Shaping a nanobody against a corynebacterial DUF218 protein

A protein surface rich in charged and polar groups poses a problem of exchange: each group that a binder covers gives up water and needs a suitable partner in return. The site considered here, on the DUF218 domain-containing protein from Corynebacterium, mixes such groups with small nonpolar side chains across helix, strand and loop. The binder is a nanobody, a single antibody domain with three variable loops, CDR1 to CDR3. None of these designs has been made or assayed, so every structure and every effect on binding is a prediction.

The target sequence, possibly one domain of the full protein: MEHELGPIVILGAAQYDGRPSKVLQARLNAALALGTDRHFVTTGSNLPGDRFTEAGVAARYLEVRGATHITALREGHTTGEELDAVKRAFPDIKDITLVTDPYHAPRAWLIARRHGFRATTVTAKDCPIHFPQASWFRCVIHEVGGILALVIPGLTPALHRLERIMRPNWSARHDQLERE

The starting nanobody: QVQLVESGGGLVQAGGSLRLSCAVSGRTDDINGVGWFRQAPGKEREFVAGISAFTGRTYVADSAKGRFTISRDNAKNSVYLQMDSLKPEDTALYYCAASTTWNPKRGIKPSEVNYWGQGTQVTVSS

Residues are numbered sequentially along each chain, not by an antibody scheme. Each round mutates the running best and is compared with it. Initially that is the starting nanobody, which has no reliably modelled position on the target.

Round 1 combines p.Asn32Glu in CDR1 with p.Ser52Lys in CDR2, and predicted affinity decreases. Two small neutral side chains become longer and charged. Neither parent nor variant docks convincingly, so contacts cannot explain the loss or assign it to either mutation.

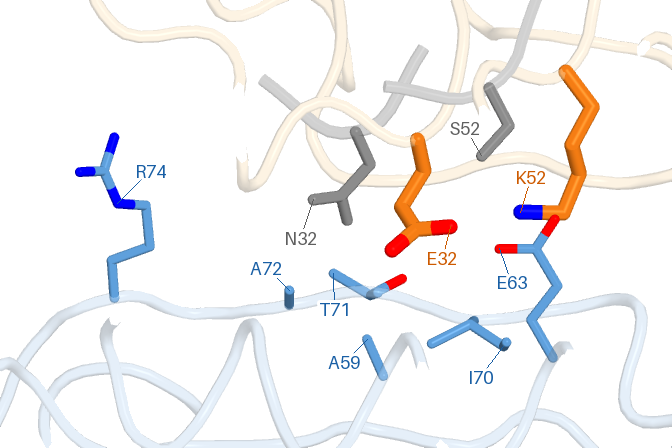
The p.Asn32Glu and p.Ser52Lys mutations with target Ala59, Glu63, Ile70, Thr71, Ala72 and Arg74; old side chains are gray, new ones orange and target residues blue. Throughout, dashed lines are the polar contacts of just the one model drawn; the text goes by what most predictions agree on, which may be fewer bonds.

In round 2, p.Phe54Trp in CDR2 is predicted to be damaging. The aromatic ring grows, but the binding mode remains uncertain and offers no structural explanation. The starting design stays the running best.

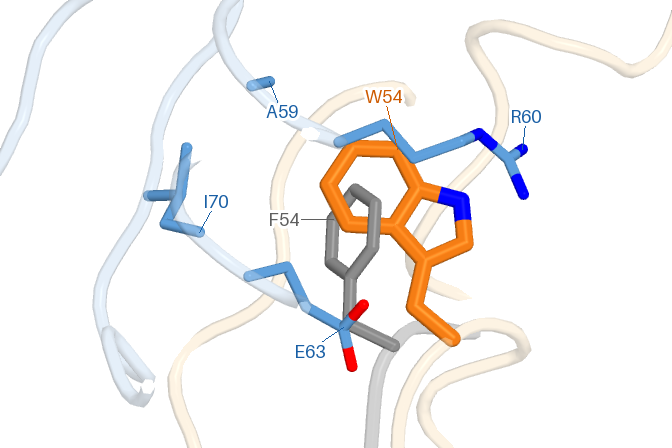
The p.Phe54Trp mutation, with the old binder laid onto the new pose, beside target Ala59, Arg60, Glu63 and Ile70.

Round 3 makes p.Pro104Ala in CDR3, and predicted affinity increases greatly. A well-defined complex appears, in which the binder's Ala104 rests against target Thr68 and forms a main-chain hydrogen bond with it. Proline has no amide hydrogen and restricts backbone angles, so removing it plausibly lets the loop pair with the target's backbone. This becomes the running best.

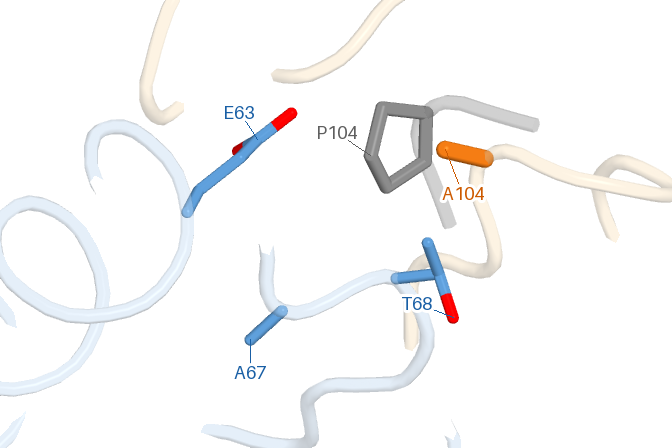
The p.Pro104Ala mutation with target Glu63, Ala67 and Thr68.

The CDR1 mutation of round 4, p.Ile31Thr, is predicted to be advantageous. Isoleucine only grazes target Arg74, and threonine makes no lasting contact, so the interface does not account for the gain. A more polar residue may simply suit a position largely left in water. Thr31 joins Ala104 in the running best.

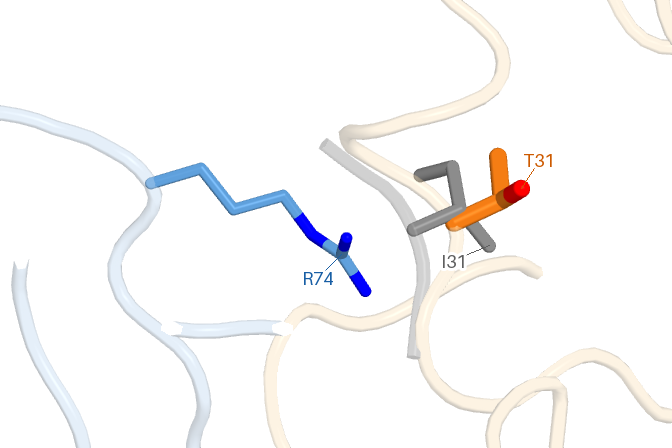
The p.Ile31Thr mutation with target Arg74.

With p.Thr101Arg in CDR3, round 5 sees predicted affinity decrease. The threonine hydrogen-bonds to Thr71 on the target's strand, whereas arginine lies against target His69 and Phe90. A long, charged side chain may be hard to accommodate here despite its new contacts. Thr101 stays.

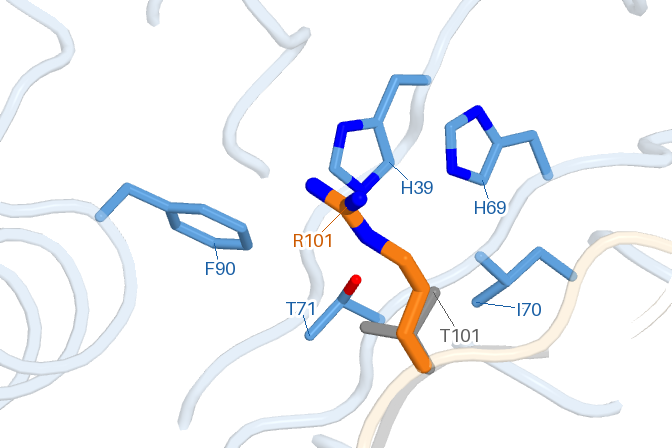
The p.Thr101Arg mutation with target His39, His69, Ile70, Thr71 and Phe90.

Round 6 brings p.Lys105Thr in CDR3, which is predicted to be tolerated, with no clear change. Lysine forms a salt bridge with target Asp37 and leans on Thr68; threonine keeps only the latter contact. Exposed ion pairs often barely repay the cost of shedding water, which may be the case here. The running best is unchanged.

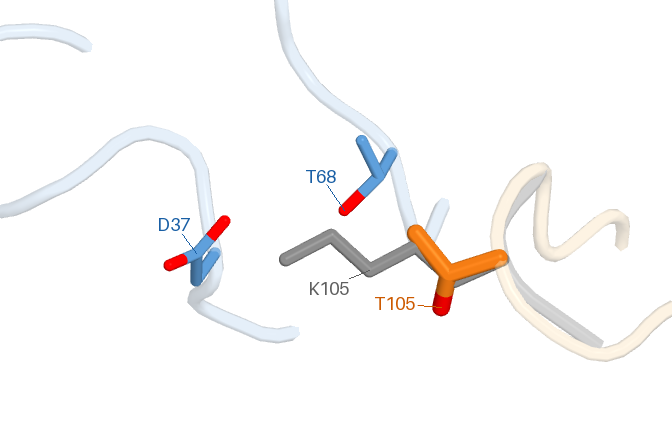
The p.Lys105Thr mutation with target Asp37 and Thr68.

Predicted affinity holds level in round 7, with p.Thr101Val. Valine has threonine's shape without its hydroxyl, and exchanges the hydrogen bond to target Thr71 for contact with Phe90. The binder's Thr100 trades its main-chain bond to Ala72 for one to Thr71, its Asn32 meets Ala72, and its Asp30 approaches the like-charged target Glu75. The hydroxyl thus seems replaceable, suggesting that arginine's trouble is size or charge. Valine is not adopted.

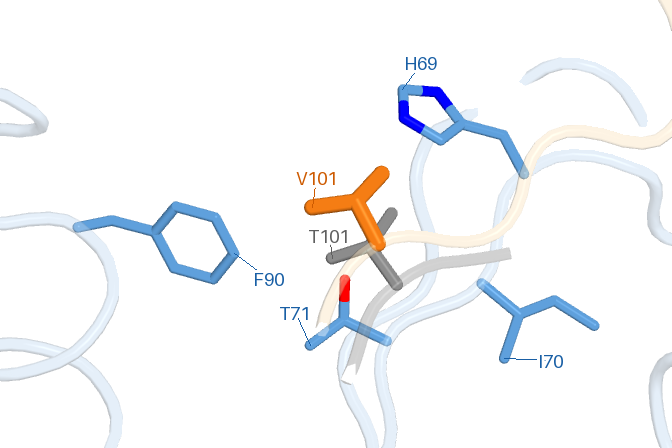
The p.Thr101Val mutation with target His69, Ile70, Thr71 and Phe90.

Round 8 pairs p.Ser52Asp with p.Ala104Gly, a combination predicted to be severely damaging. In the running best, Ser52 hydrogen-bonds to target Glu63 and Ala104 pairs with Thr68; the variant no longer has a dependable binding mode. Aspartate could repel the glutamate and glycine could loosen CDR3, but this round cannot separate the two.

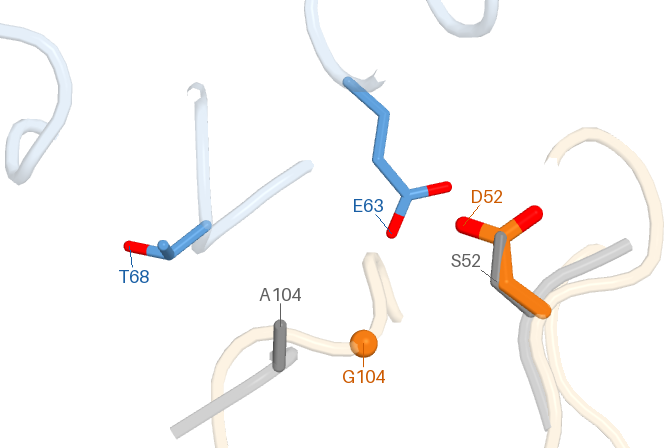
The p.Ser52Asp and p.Ala104Gly variant laid onto the earlier design's pose, with target Glu63 and Thr68.

Round 9 takes p.Ser52Asp alone, and predicted affinity decreases sharply. A hydrogen bond to target Glu63 gives way to two carboxylates in close proximity. The binder also loses the Phe54 backbone bond to Arg60, the Thr55 packing against Glu63 and the Trp102 bond to Glu63. Repulsion probably unsettles this whole patch. Aspartate is therefore sufficient for a large predicted loss, while the effect of Gly104 alone remains unknown. Ser52 stays.

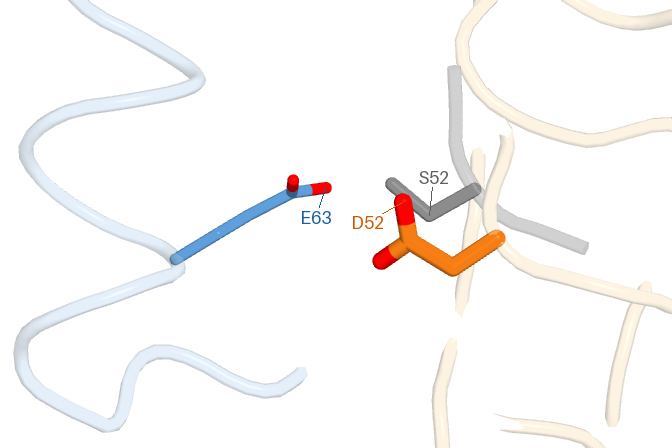
The p.Ser52Asp mutation with target Glu63.

In round 10, p.Thr55Ser in CDR2 is predicted to be tolerated, with neither gain nor loss. Threonine both hydrogen-bonds to target Glu63 and nestles against it. Serine gives up the packing but bonds through side chain and backbone, while the binder's Arg57 settles against Glu63. Either small hydroxyl residue appears to serve, and the running best retains threonine.

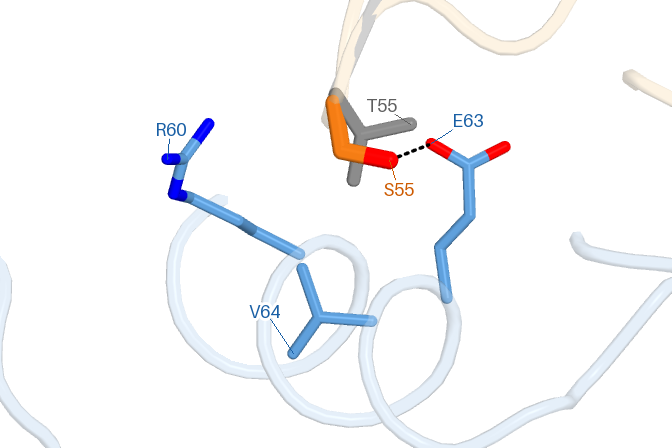
The p.Thr55Ser mutation with target Arg60, Glu63 and Val64.

Round 11 introduces p.Lys105Arg and leaves predicted affinity about the same. Arginine preserves the salt bridge to target Asp37 and the contact with Thr68, adding packing against the former and a hydrogen bond to the latter. Since neither enriching nor removing the Asp37 interaction matters much, this position looks permissive. Lysine remains.

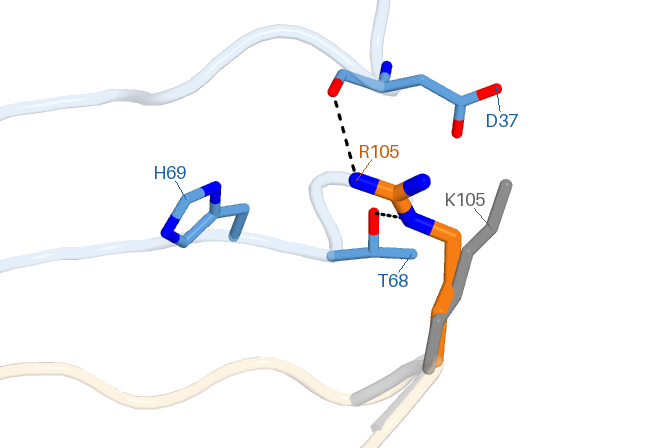
The p.Lys105Arg mutation with target Asp37, Thr68 and His69.

The mutation in round 12, p.Phe54Met, is predicted to be tolerated without improving on the running best. Phenylalanine lies between the target's helix and strand, touching Ala59, Arg60, Glu63, Ile70 and Ala72. Methionine keeps Ala59, Arg60 and Ile70, along with the backbone hydrogen bond to Arg60. A flexible nonpolar chain can apparently stand in for the ring, although Phe54 is kept.

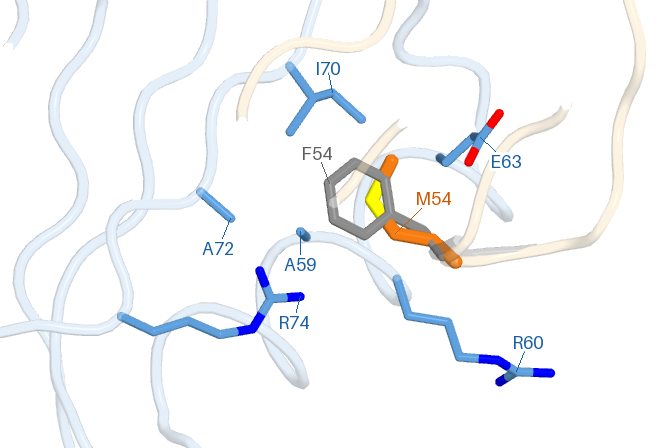
The p.Phe54Met mutation with target Ala59, Arg60, Glu63, Ile70, Ala72 and Arg74.

Round 13 joins p.Thr101Ser and p.Asn103Ile in CDR3, and predicted affinity decreases steeply. Serine still hydrogen-bonds to target Thr71, and isoleucine sits against His69 as asparagine does. The contacts leave the loss unexplained, and neither mutation can be singled out. Both are discarded.

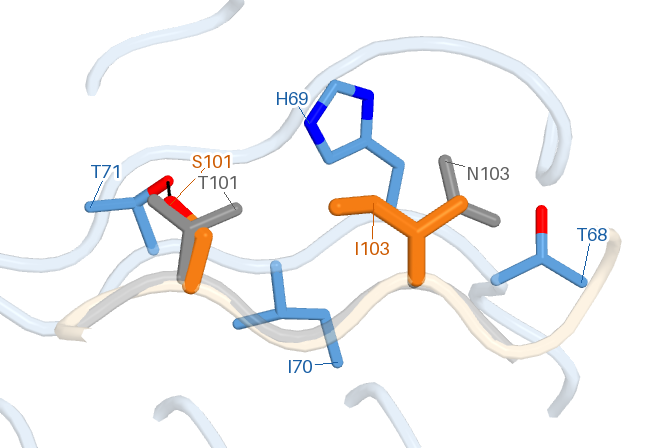
The p.Thr101Ser and p.Asn103Ile mutations with target Thr68, His69, Ile70 and Thr71.

Together, p.Ser52Arg and p.Thr55Ser are predicted to be damaging in round 14. Arg52 forms a salt bridge with target Glu63 and lies along it, and Ser55 keeps a hydrogen bond to that residue. However, the binder's Phe54 loses its backbone bond to Arg60 as it gains contact with Val64, and Trp102 loses its bond to Glu63. Because Ser55 alone is tolerated, arginine is the likelier cause, perhaps through crowding. Complementary charge does not guarantee a fit, and the running best stands.

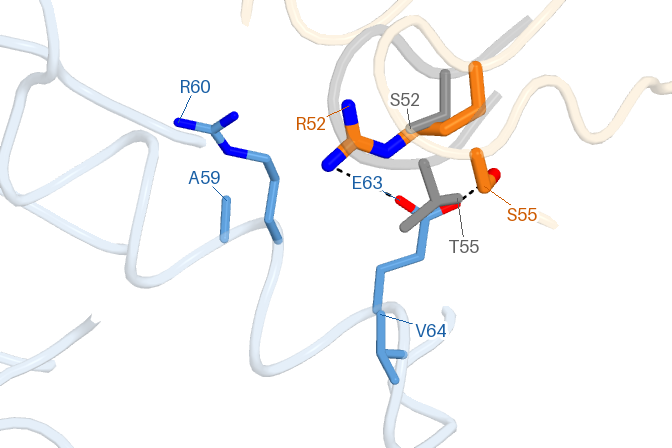
The p.Ser52Arg and p.Thr55Ser mutations with target Ala59, Arg60, Glu63 and Val64.

Round 15 makes p.Glu112His in CDR3, for which predicted affinity decreases. Glutamate only brushes target His69, and histidine has no persistent partner. So faint a contact explains little; the glutamate might instead support the loop's own conformation. Glu112 is retained.

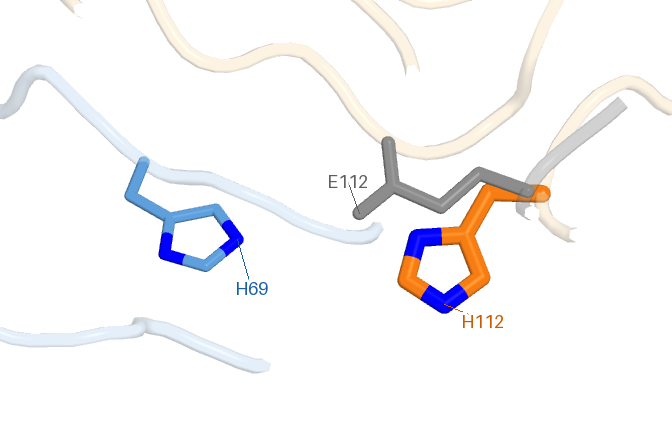
The p.Glu112His mutation with target His69.

Round 16 combines p.Arg57Ile in CDR2 with p.Pro110Leu in CDR3, and the pair is predicted to be advantageous. Arg57 skims target Glu63, Ala67 and Thr68, Ile57 skims only Glu63, and position 110 has no stable target contact before or after. Elsewhere, the binder's Asn32 gains a hydrogen bond to the backbone of Ile70 and Thr101 packs against Thr71, while Trp102 releases Glu63. The benefit may be indirect, through a closer fit along the strand, and neither mutation can be credited alone. Both enter the running best.

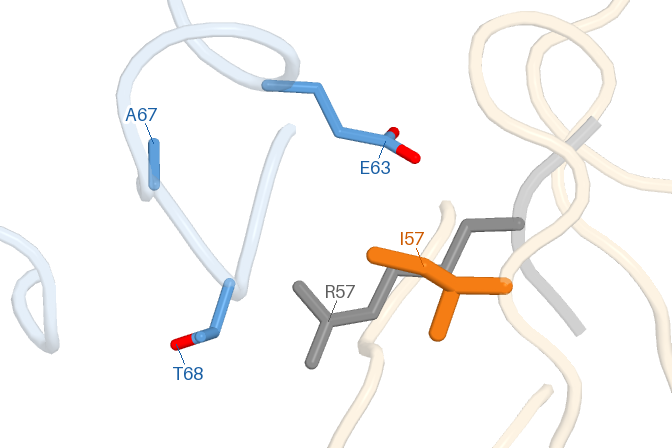
The p.Arg57Ile mutation with target Glu63, Ala67 and Thr68.

In round 17, p.Thr31Pro is predicted to be tolerated, with little difference either way. Both residues make only glancing contact with target Arg74 in this background. The binder's Asp29 acquires hydrogen bonds to the side chain and backbone of target Thr53, evidently without net benefit. Thr31 stays.

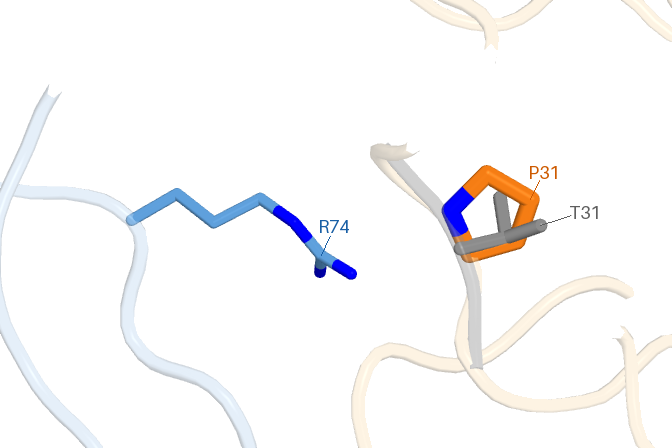
The p.Thr31Pro mutation with target Arg74.

Round 18 makes p.Asn103Thr, and predicted affinity decreases by a large margin. Threonine keeps asparagine's packing against target His69 and adds a hydrogen bond to it, but the binder's Arg106 loses its own bond to that histidine. Like the isoleucine of round 13, threonine branches at the beta carbon, so one reasonable inference is that such branching disfavors the loop shape that asparagine allows. Asn103 is kept.

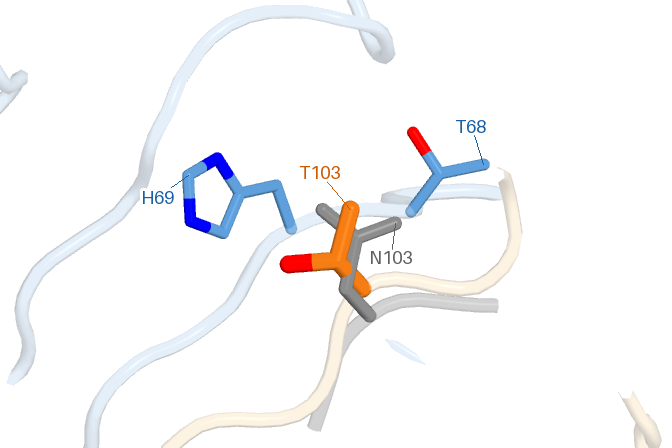
The p.Asn103Thr mutation with target Thr68 and His69.

The overall best is the design from round 16, carrying p.Ile31Thr, p.Arg57Ile, p.Ala104 in place of proline, and p.Pro110Leu. It has a confidently modelled interface, and its predicted affinity is far above that of the start.

Its sequence is: QVQLVESGGGLVQAGGSLRLSCAVSGRTDDTNGVGWFRQAPGKEREFVAGISAFTGITYVADSAKGRFTISRDNAKNSVYLQMDSLKPEDTALYYCAASTTWNAKRGIKLSEVNYWGQGTQVTVSS

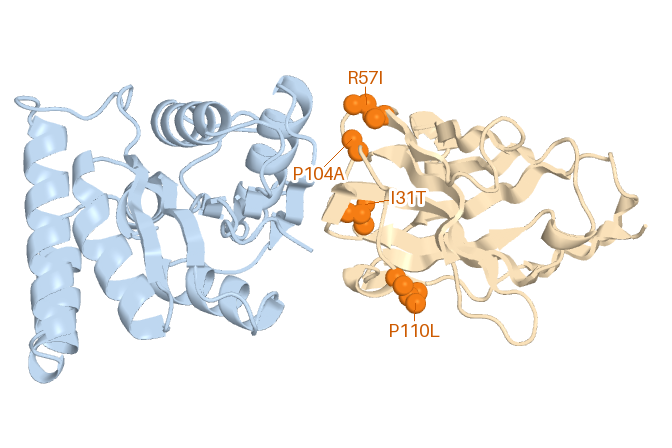
The whole final complex, with the target pale blue, the binder pale orange and the side chains that differ from the start as orange spheres.

The predictions favor, above all, a CDR3 that pairs with the target's backbone: binder Thr100 with Ala72, Trp102 with Ile70, and Ala104 with Thr68. They favor alanine over proline at 104, asparagine over beta-branched residues at 103, and compact threonine or valine over arginine at 101. Binder Arg106 hydrogen-bonds to His69, while Asp30 and Asn32 engage Arg74, with Asn32 also reaching the Ile70 backbone.

On the target's helix, the predictions favor small neutral hydroxyls around Glu63, with serine at binder position 52 and threonine or serine at 55. Position 54 suits phenylalanine or methionine against Ala59 and Arg60; tryptophan fares worse, though it is tried only in the undocked starting design. Position 105 accepts lysine, arginine or threonine. At the margins, the models prefer threonine or proline at 31, Ile57 together with Leu110, and glutamate over histidine at 112. At 52, they argue strongly against a negative charge and, less conclusively, against a long positive side chain. Throughout, extra contacts are a poor guide to predicted affinity when they come at the expense of neighboring ones.